# Side-chain requirements for a nanobody against lachrymatory factor synthase

A surface that mixes charged and nonpolar groups poses a double problem: a binder must cover the hydrophobic side chains without stranding their charged neighbours away from water. The site examined here, on lachrymatory factor synthase from Saponaria officinalis, was of this kind, with valine and leucine lying among acidic and basic residues on a helical face and adjacent strands.

Target sequence: MEKWEEKVRTKLKTRKPKEIWALFKDFFNLHKYFPNLKNSYGLHGTNGEPGCIRYCLGGSIKTDGGGDCIAFSKERLLAIDDVNMSLKYEIVECNIGFEGYESTVRISPNDDDDQGCVVEWGFSVEPFPGMRFDDLVGKYEVGLLKMVMAMEESLKNEDV

Starting nanobody: QVQLVESGGGSVQAGGSLRLSCAASGYDFKDLIIAWFRQAPGKGDERVAVIIVITDTANYADSVKGRFTISQDNAKNTVYLQMNSLKPEDTALYYCASIDVDDGGNVKRNWGQGTQVTVSS

Modelled complex:
Amino acid sequence: MEKWEEKVRTKLKTRKPKEIWALFKDFFNLHKYFPNLKNSYGLHGTNGEPGCIRYCLGGSIKTDGGGDCIAFSKERLLAIDDVNMSLKYEIVECNIGFEGYESTVRISPNDDDDQGCVVEWGFSVEPFPGMRFDDLVGKYEVGLLKMVMAMEESLKNEDV
Amino acid sequence: QVQLVESGGGSVQAGGSLRLSCAASGYDFKDLIIAWFRQAPGKGDERVAVIIVITDTANYADSVKGRFTISQDNAKNTVYLQMNSLKPEDTALYYCASIDVDDGGNVKRNWGQGTQVTVSS
């Protein structure tokens, strides 16, 4: 069995690693920063603790019957490392076709700018028909960029 | 509609260098995510490098990491692929593509026509 694996990254210039990390570790509230989600909330456990599960509600998708339904995923936090500012999660249930899905997020310093950070978002998933691997990578690149720009905007509104 | 035009291809001996250009028009350049792909004869595409223009963030395929560098010139609306230490295995049609995702989550791409790179031993 050959899995699709890749990691996408983007730089931020205006926010230090800990500021961005604080938003990612707020596991149940991903919808506040990910424009493809209409809502997210805790289904099980304590927010940010390994074993907790979030529900993520996305946009409309087409069904085989020609009607629309709403994309969803239930996602378990597998590991969190505050020192290295990384987390790992899996999808335990979804209607978007992913099987064997795991993902990582890591925040690190920006080598070129001590006022910024680098955000990395990786995935591992079984290949599925109807999509190219490069298309999935592209979705992650676009999604990551949109997410971090929303995070910067949110933090701007909270500056002291 | 973004339009992409490649240039800078040619023939070079192994160990040599070439710089490819991907000139973009018809879209706000800073909003683009641009990738370089290559296709060797009888083989499928390989994505070799990508740049997120607004954050100046690059990523590379393992096959070219350390040898190829993607960069940009915002004033010229152009992305570059600097190819050093070229090997015969790098012989391919090189082309660039923009990457976007529509409101329905579908990936949209606009492709250039490509520029040929030939590396002789």

All structures were modelled, and every outcome reflects a predicted interface score, not a measured affinity. Residues are numbered sequentially along each chain, without an antibody numbering scheme. Each variant was made from, and compared with, the best design so far, termed the working design.

## CDR1 and CDR2 against the helix and strand

Substituting threonine 57 to isoleucine in CDR2 gave a predicted loss. Both side chains lay against the target's Arg9, Thr10 and Lys11, but only threonine hydrogen-bonded to the Lys11 backbone. This strand apparently called for a polar partner as well as a matching shape.

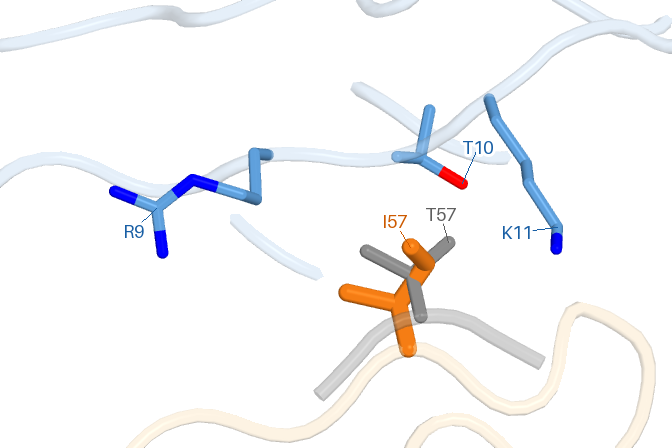
Threonine 57 to isoleucine, with the old side chain gray, the new one orange, and target Arg9, Thr10 and Lys11 blue. Dashes in these pictures mark polar contacts in a single prediction; only those that persist from model to model count as bonds in the text.

In CDR1, isoleucine 33 to phenylalanine ranked far worse. Isoleucine had rested on target Val142; the ring also reached Glu141 and Leu145, while binder Thr55 lost contact with target Lys11. The wider reach may have reflected crowding more than fit.

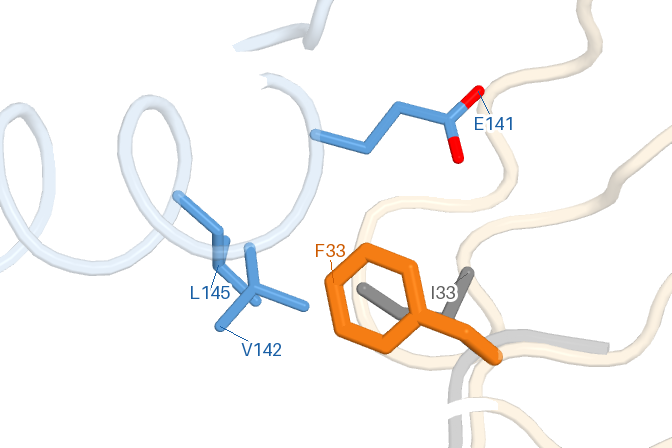
Isoleucine 33 to phenylalanine beside target Glu141, Val142 and Leu145.

With valine 50 to isoleucine in CDR2, predicted affinity decreased sharply. Either residue met target Glu141, and binder Thr55 again parted from target Lys11. Room for an extra carbon may have been lacking, although the contacts hardly explained so large a loss.

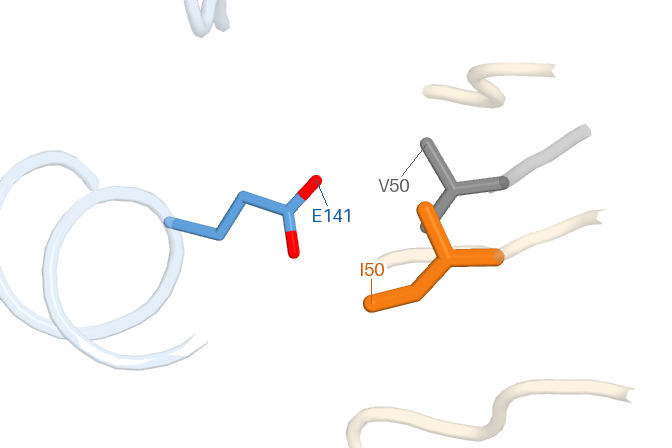
Valine 50 to isoleucine beside target Glu141.

A variant combining valine 50 to phenylalanine, isoleucine 99 to methionine and valine 107 to tyrosine was far inferior by the score. The original residues had touched target Glu141, Gly138 and the Asp135/Lys139 pair, respectively, but the variant could not be placed reliably. Added bulk against the helix was a plausible cause, though no single substitution could be blamed.

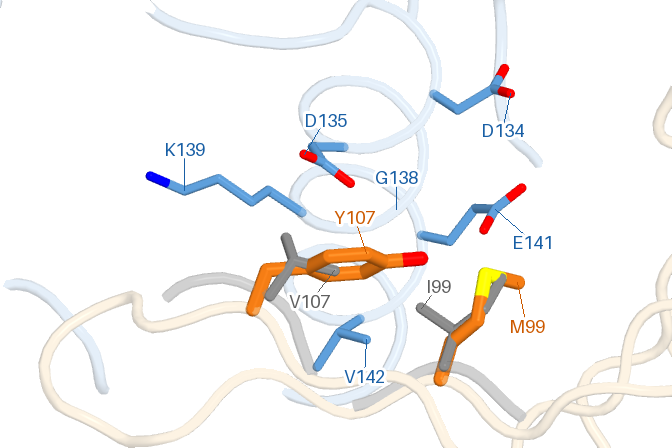
Valine 107 to tyrosine and isoleucine 99 to methionine, with target residues including Asp135, Gly138 and Lys139.

Changing threonine 55 to isoleucine in CDR2 produced a large predicted loss. Threonine had hydrogen-bonded to target Thr10 and leaned on Lys11, whereas the variant yielded no dependable model of the complex. Isoleucine is similarly branched but lacks the hydroxyl, which suggested that the hydrogen bond helped to locate the loop.

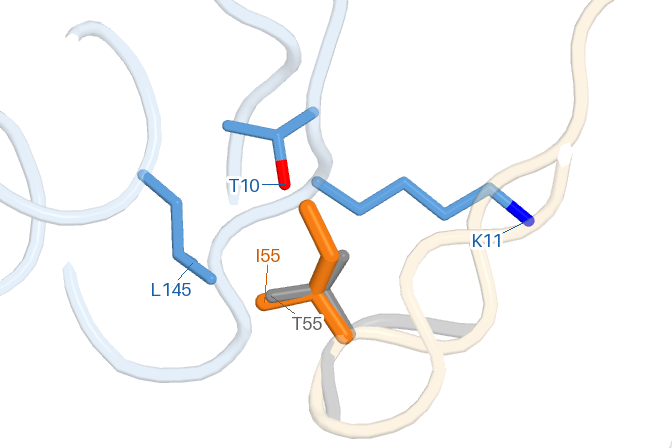
Threonine 55 to isoleucine, superimposed on the earlier design's pose, near target Thr10, Lys11 and Leu145.

Isoleucine 33 to tyrosine ranked far worse. The aliphatic contact with target Val142 gave way to an uncertain binding arrangement. Together with the phenylalanine result, this implied that an aromatic ring fitted poorly here, with or without a hydroxyl.

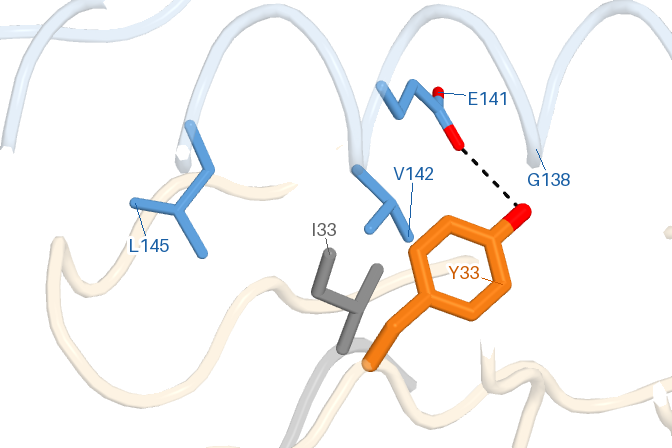
Isoleucine 33 to tyrosine near target Gly138, Glu141, Val142 and Leu145.

With isoleucine 52 to methionine in CDR2, predicted affinity increased, and the variant replaced the starting sequence as the working design. Isoleucine had contacted target Leu145; methionine kept that contact and added Thr10 and Glu141. Its flexible, unbranched chain seemed suited to spanning strand and helix. Binder Thr55 lost contact with target Lys11 here too, so that change alone was unlikely to explain the earlier losses.

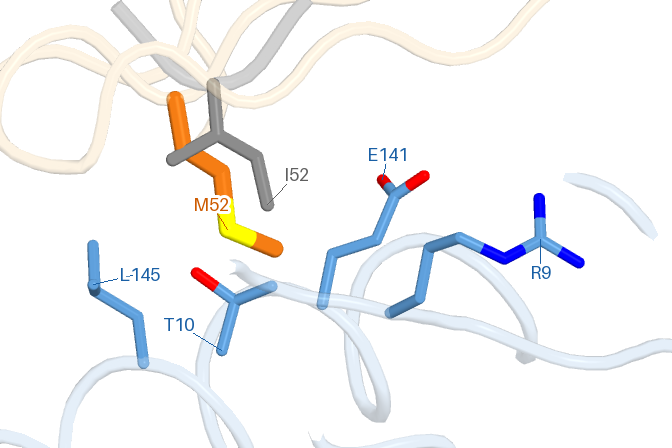
Isoleucine 52 to methionine among target Arg9, Thr10, Glu141 and Leu145.

## CDR3 and the charged residues of the helix

Glycine 105 to aspartate left the ranking about the same and was not adopted. The backbone hydrogen bond to target Lys139 persisted, and the carboxylate added a salt bridge to that lysine. The attraction may only have repaid the cost of partly desolvating both charges.

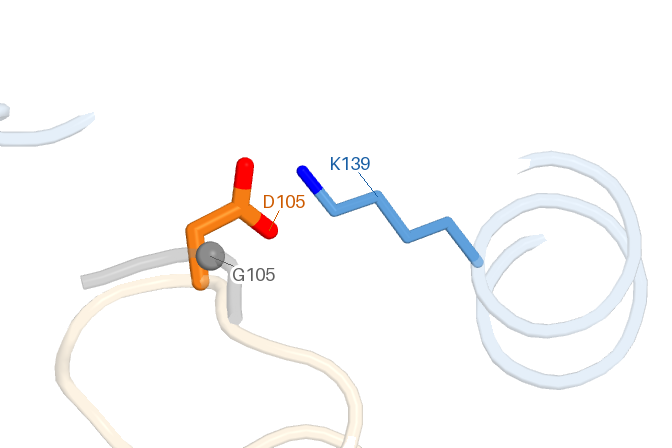
Glycine 105 to aspartate beside target Lys139.

Arginine 109 to leucine was roughly equivalent by the score, so the working design kept arginine. A hydrogen bond to the target's Asp134 backbone and a salt bridge with Asp135 disappeared, and leucine merely grazed Arg132 and Asp135. Those polar interactions apparently contributed little on balance.

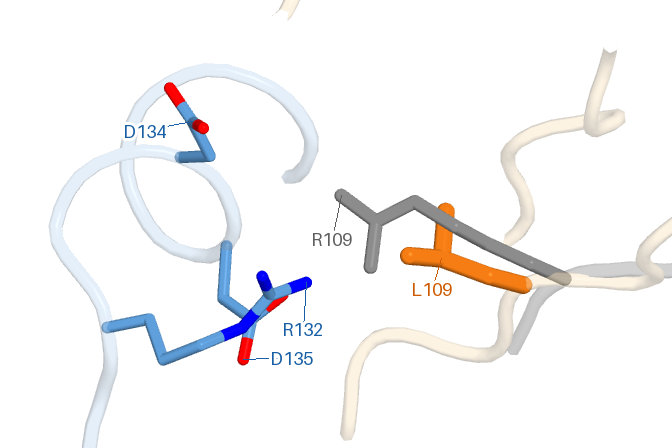
Arginine 109 to leucine near target Arg132, Asp134 and Asp135.

## The nonpolar patch and its flanking strand

Pairing isoleucine 33 to threonine with valine 101 to alanine caused a large predicted loss. In the working design, Ile33 now touched target Glu141, Val142 and Leu145, whereas threonine scarcely reached Leu145. Alanine retained target Val142 and gained a backbone hydrogen bond to Lys146, but gave up Lys139, which also lost its bond to binder Gly105. Together, the smaller side chains probably left the helix poorly covered.

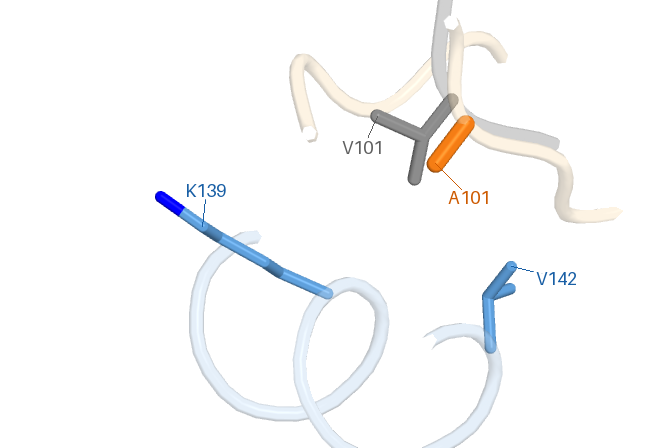
Valine 101 to alanine beside target Lys139 and Val142.

The combination of threonine 55 to tyrosine, aspartate 56 to tyrosine and aspartate 100 to lysine ranked worse. Binder Tyr55 spread over target Leu12, Leu145, Val148, Met149 and Glu152, hydrogen-bonding to the last. However, the bonds from binder Thr55 to target Thr10 and from the binder's Asp56 backbone to target Lys11 vanished. Binder Tyr56 found no lasting partner, and position 100 remained peripheral. The new nonpolar contact seemingly failed to compensate for releasing the strand.

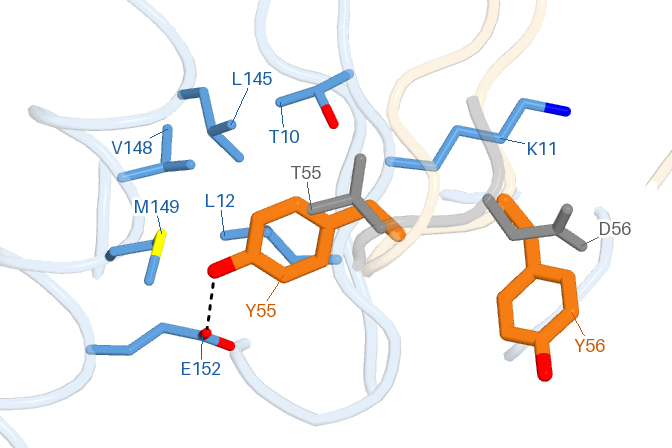
Threonine 55 to tyrosine and aspartate 56 to tyrosine, with target residues including Thr10, Lys11, Leu145 and Glu152.

When threonine 57 to isoleucine was combined with glycine 104 to leucine and glycine 105 to arginine, predicted affinity decreased greatly. Position 57 lost its hydrogen bonds to target Thr10 and Lys11. Binder Leu104 reached target Asn36, Val142 and Lys146, and binder Arg105 kept the backbone bond to target Lys139, but the nanobody shifted, and its Val50, Met52 and Ile54 each lost a helix contact. The substitution at 57, already unfavourable alone, probably contributed.

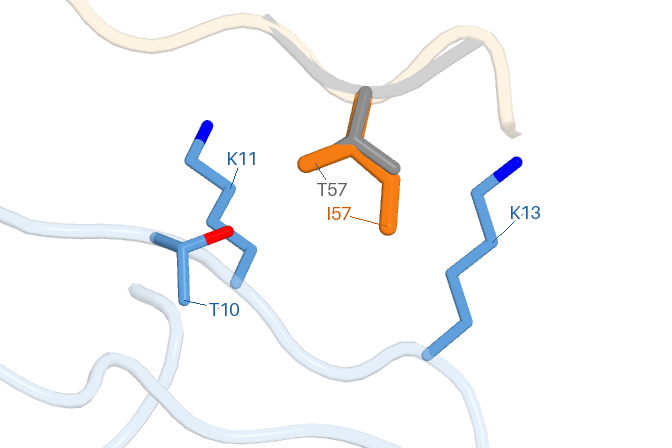
Threonine 57 to isoleucine, with the old binder superimposed on the new pose, near target Thr10, Lys11 and Lys13.

## The CDR3 tip and the helical face

Valine 101 to leucine, glycine 104 to tyrosine and valine 107 to threonine together gave a predicted gain and were carried forward. Where glycine had only brushed target Ser60, tyrosine lay across Ser60, Ile61, Lys62 and Asp68 and hydrogen-bonded to Asp68. Leucine preserved the contacts with target Lys139 and Val142, while threonine added hydrogen bonds to the target backbone at Asp135 and Lys139. Both the wider footprint and the new polar pairing may have helped, but their shares could not be separated.

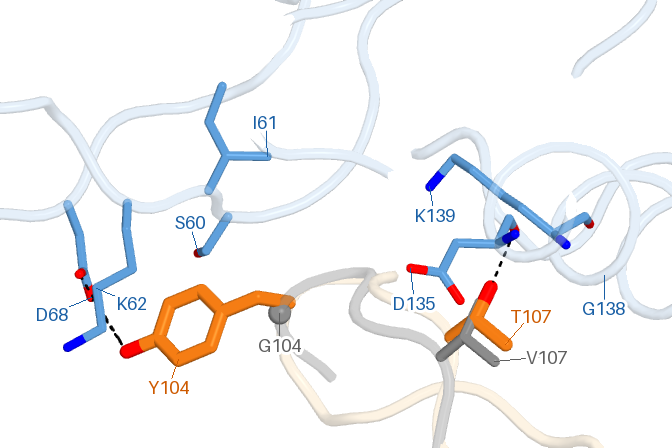
Glycine 104 to tyrosine and valine 107 to threonine, with target Ser60, Ile61, Lys62, Asp68, Asp135, Gly138 and Lys139.

Glycine 105 to leucine proved far inferior by the score. The backbone bond to target Lys139 survived, but contacts rearranged elsewhere: although some formed, binder Val50, Leu101 and Tyr104 parted from target Glu141, Lys139 and Ser60, respectively. Aspartate had been tolerated in the earlier loop, so glycine was not always required; a bulky nonpolar group may have disturbed the enlarged neighbours.

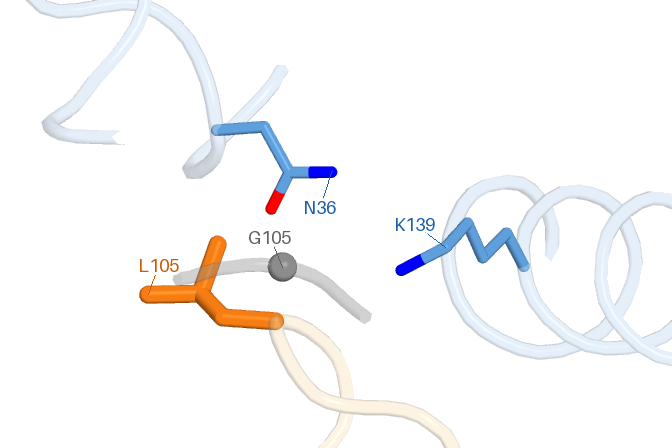
Glycine 105 to leucine near target Asn36 and Lys139.

A variant carrying isoleucine 54 to alanine and arginine 109 to tyrosine ranked better and became the working design. Alanine largely withdrew from target Leu145 and Met149. Tyrosine replaced the arginine's interactions, by then including salt bridges to target Asp134 and Asp135, with a hydrogen bond to Asp135. Binder Thr107 also lost its bond to target Lys139. These diminished contacts did not explain the gain, and neither substitution was tested alone.

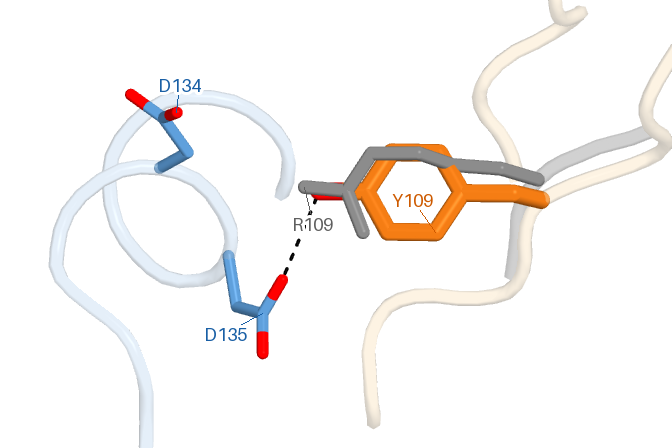
Arginine 109 to tyrosine beside target Asp134 and Asp135.

Introducing isoleucine 33 to alanine, valine 50 to threonine and leucine 101 to phenylalanine led to a large predicted loss. Alanine surrendered nearly all contact with the helix, threonine hydrogen-bonded to target Glu141, and phenylalanine extended to target Pro35, Gly143 and Lys146. Meanwhile, binder Tyr104 and Gly105 lost their bonds to target Asp68 and Lys139. A gap at position 33 and a displaced CDR3 were both plausible causes.

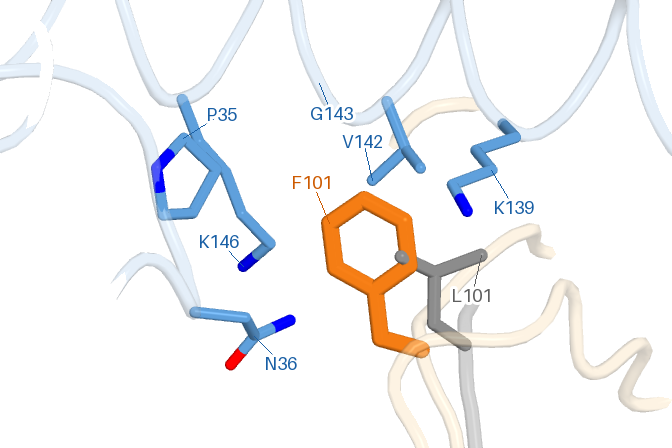
Leucine 101 to phenylalanine among target Pro35, Asn36, Lys139, Val142, Gly143 and Lys146.

## The interface as a whole

The best design carried isoleucine 52 to methionine, isoleucine 54 to alanine, valine 101 to leucine, glycine 104 to tyrosine, valine 107 to threonine and arginine 109 to tyrosine. It ranked far better than the starting nanobody, and its interface was predicted with confidence.

Final sequence: QVQLVESGGGSVQAGGSLRLSCAASGYDFKDLIIAWFRQAPGKGDERVAVIMVATDTANYADSVKGRFTISQDNAKNTVYLQMNSLKPEDTALYYCASIDLDDYGNTKYNWGQGTQVTVSS

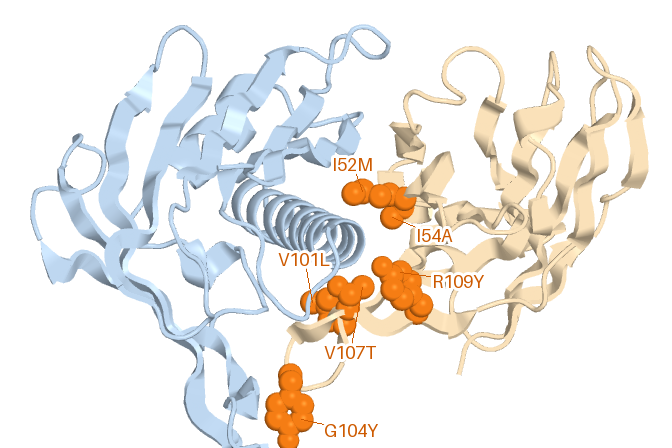
The final complex, with the target pale blue, the binder pale orange and side chains that differ from the start as orange spheres.

Against the target helix from Gly138 to Leu145, the predictions favoured medium-sized nonpolar side chains: binder Ile33, Val50, Met52, Ile99 and Leu101, with framework Arg47 pairing with target Glu141. Along the strand from Arg9 to Lys11, they favoured small hydrogen-bonding residues, supplied by binder Thr55 and Thr57. In CDR3, the preferred design placed Tyr104 against target Ser60 to Lys62 and Asp68, used the Gly105 backbone to hold target Lys139, and offered neutral, polar Thr107 and Tyr109 to target Asp135, although the adopted CDR3 substitutions were assessed only in combinations.

The predictions disfavoured aromatic rings at binder position 33, extra bulk at 50, loss of the threonines at 55 and 57, and leucine at 105; variants that included a smaller residue at 33 also fared poorly. An added salt bridge at 105 brought no evident benefit, and broader contact tended to rank worse when established hydrogen bonds were lost with it.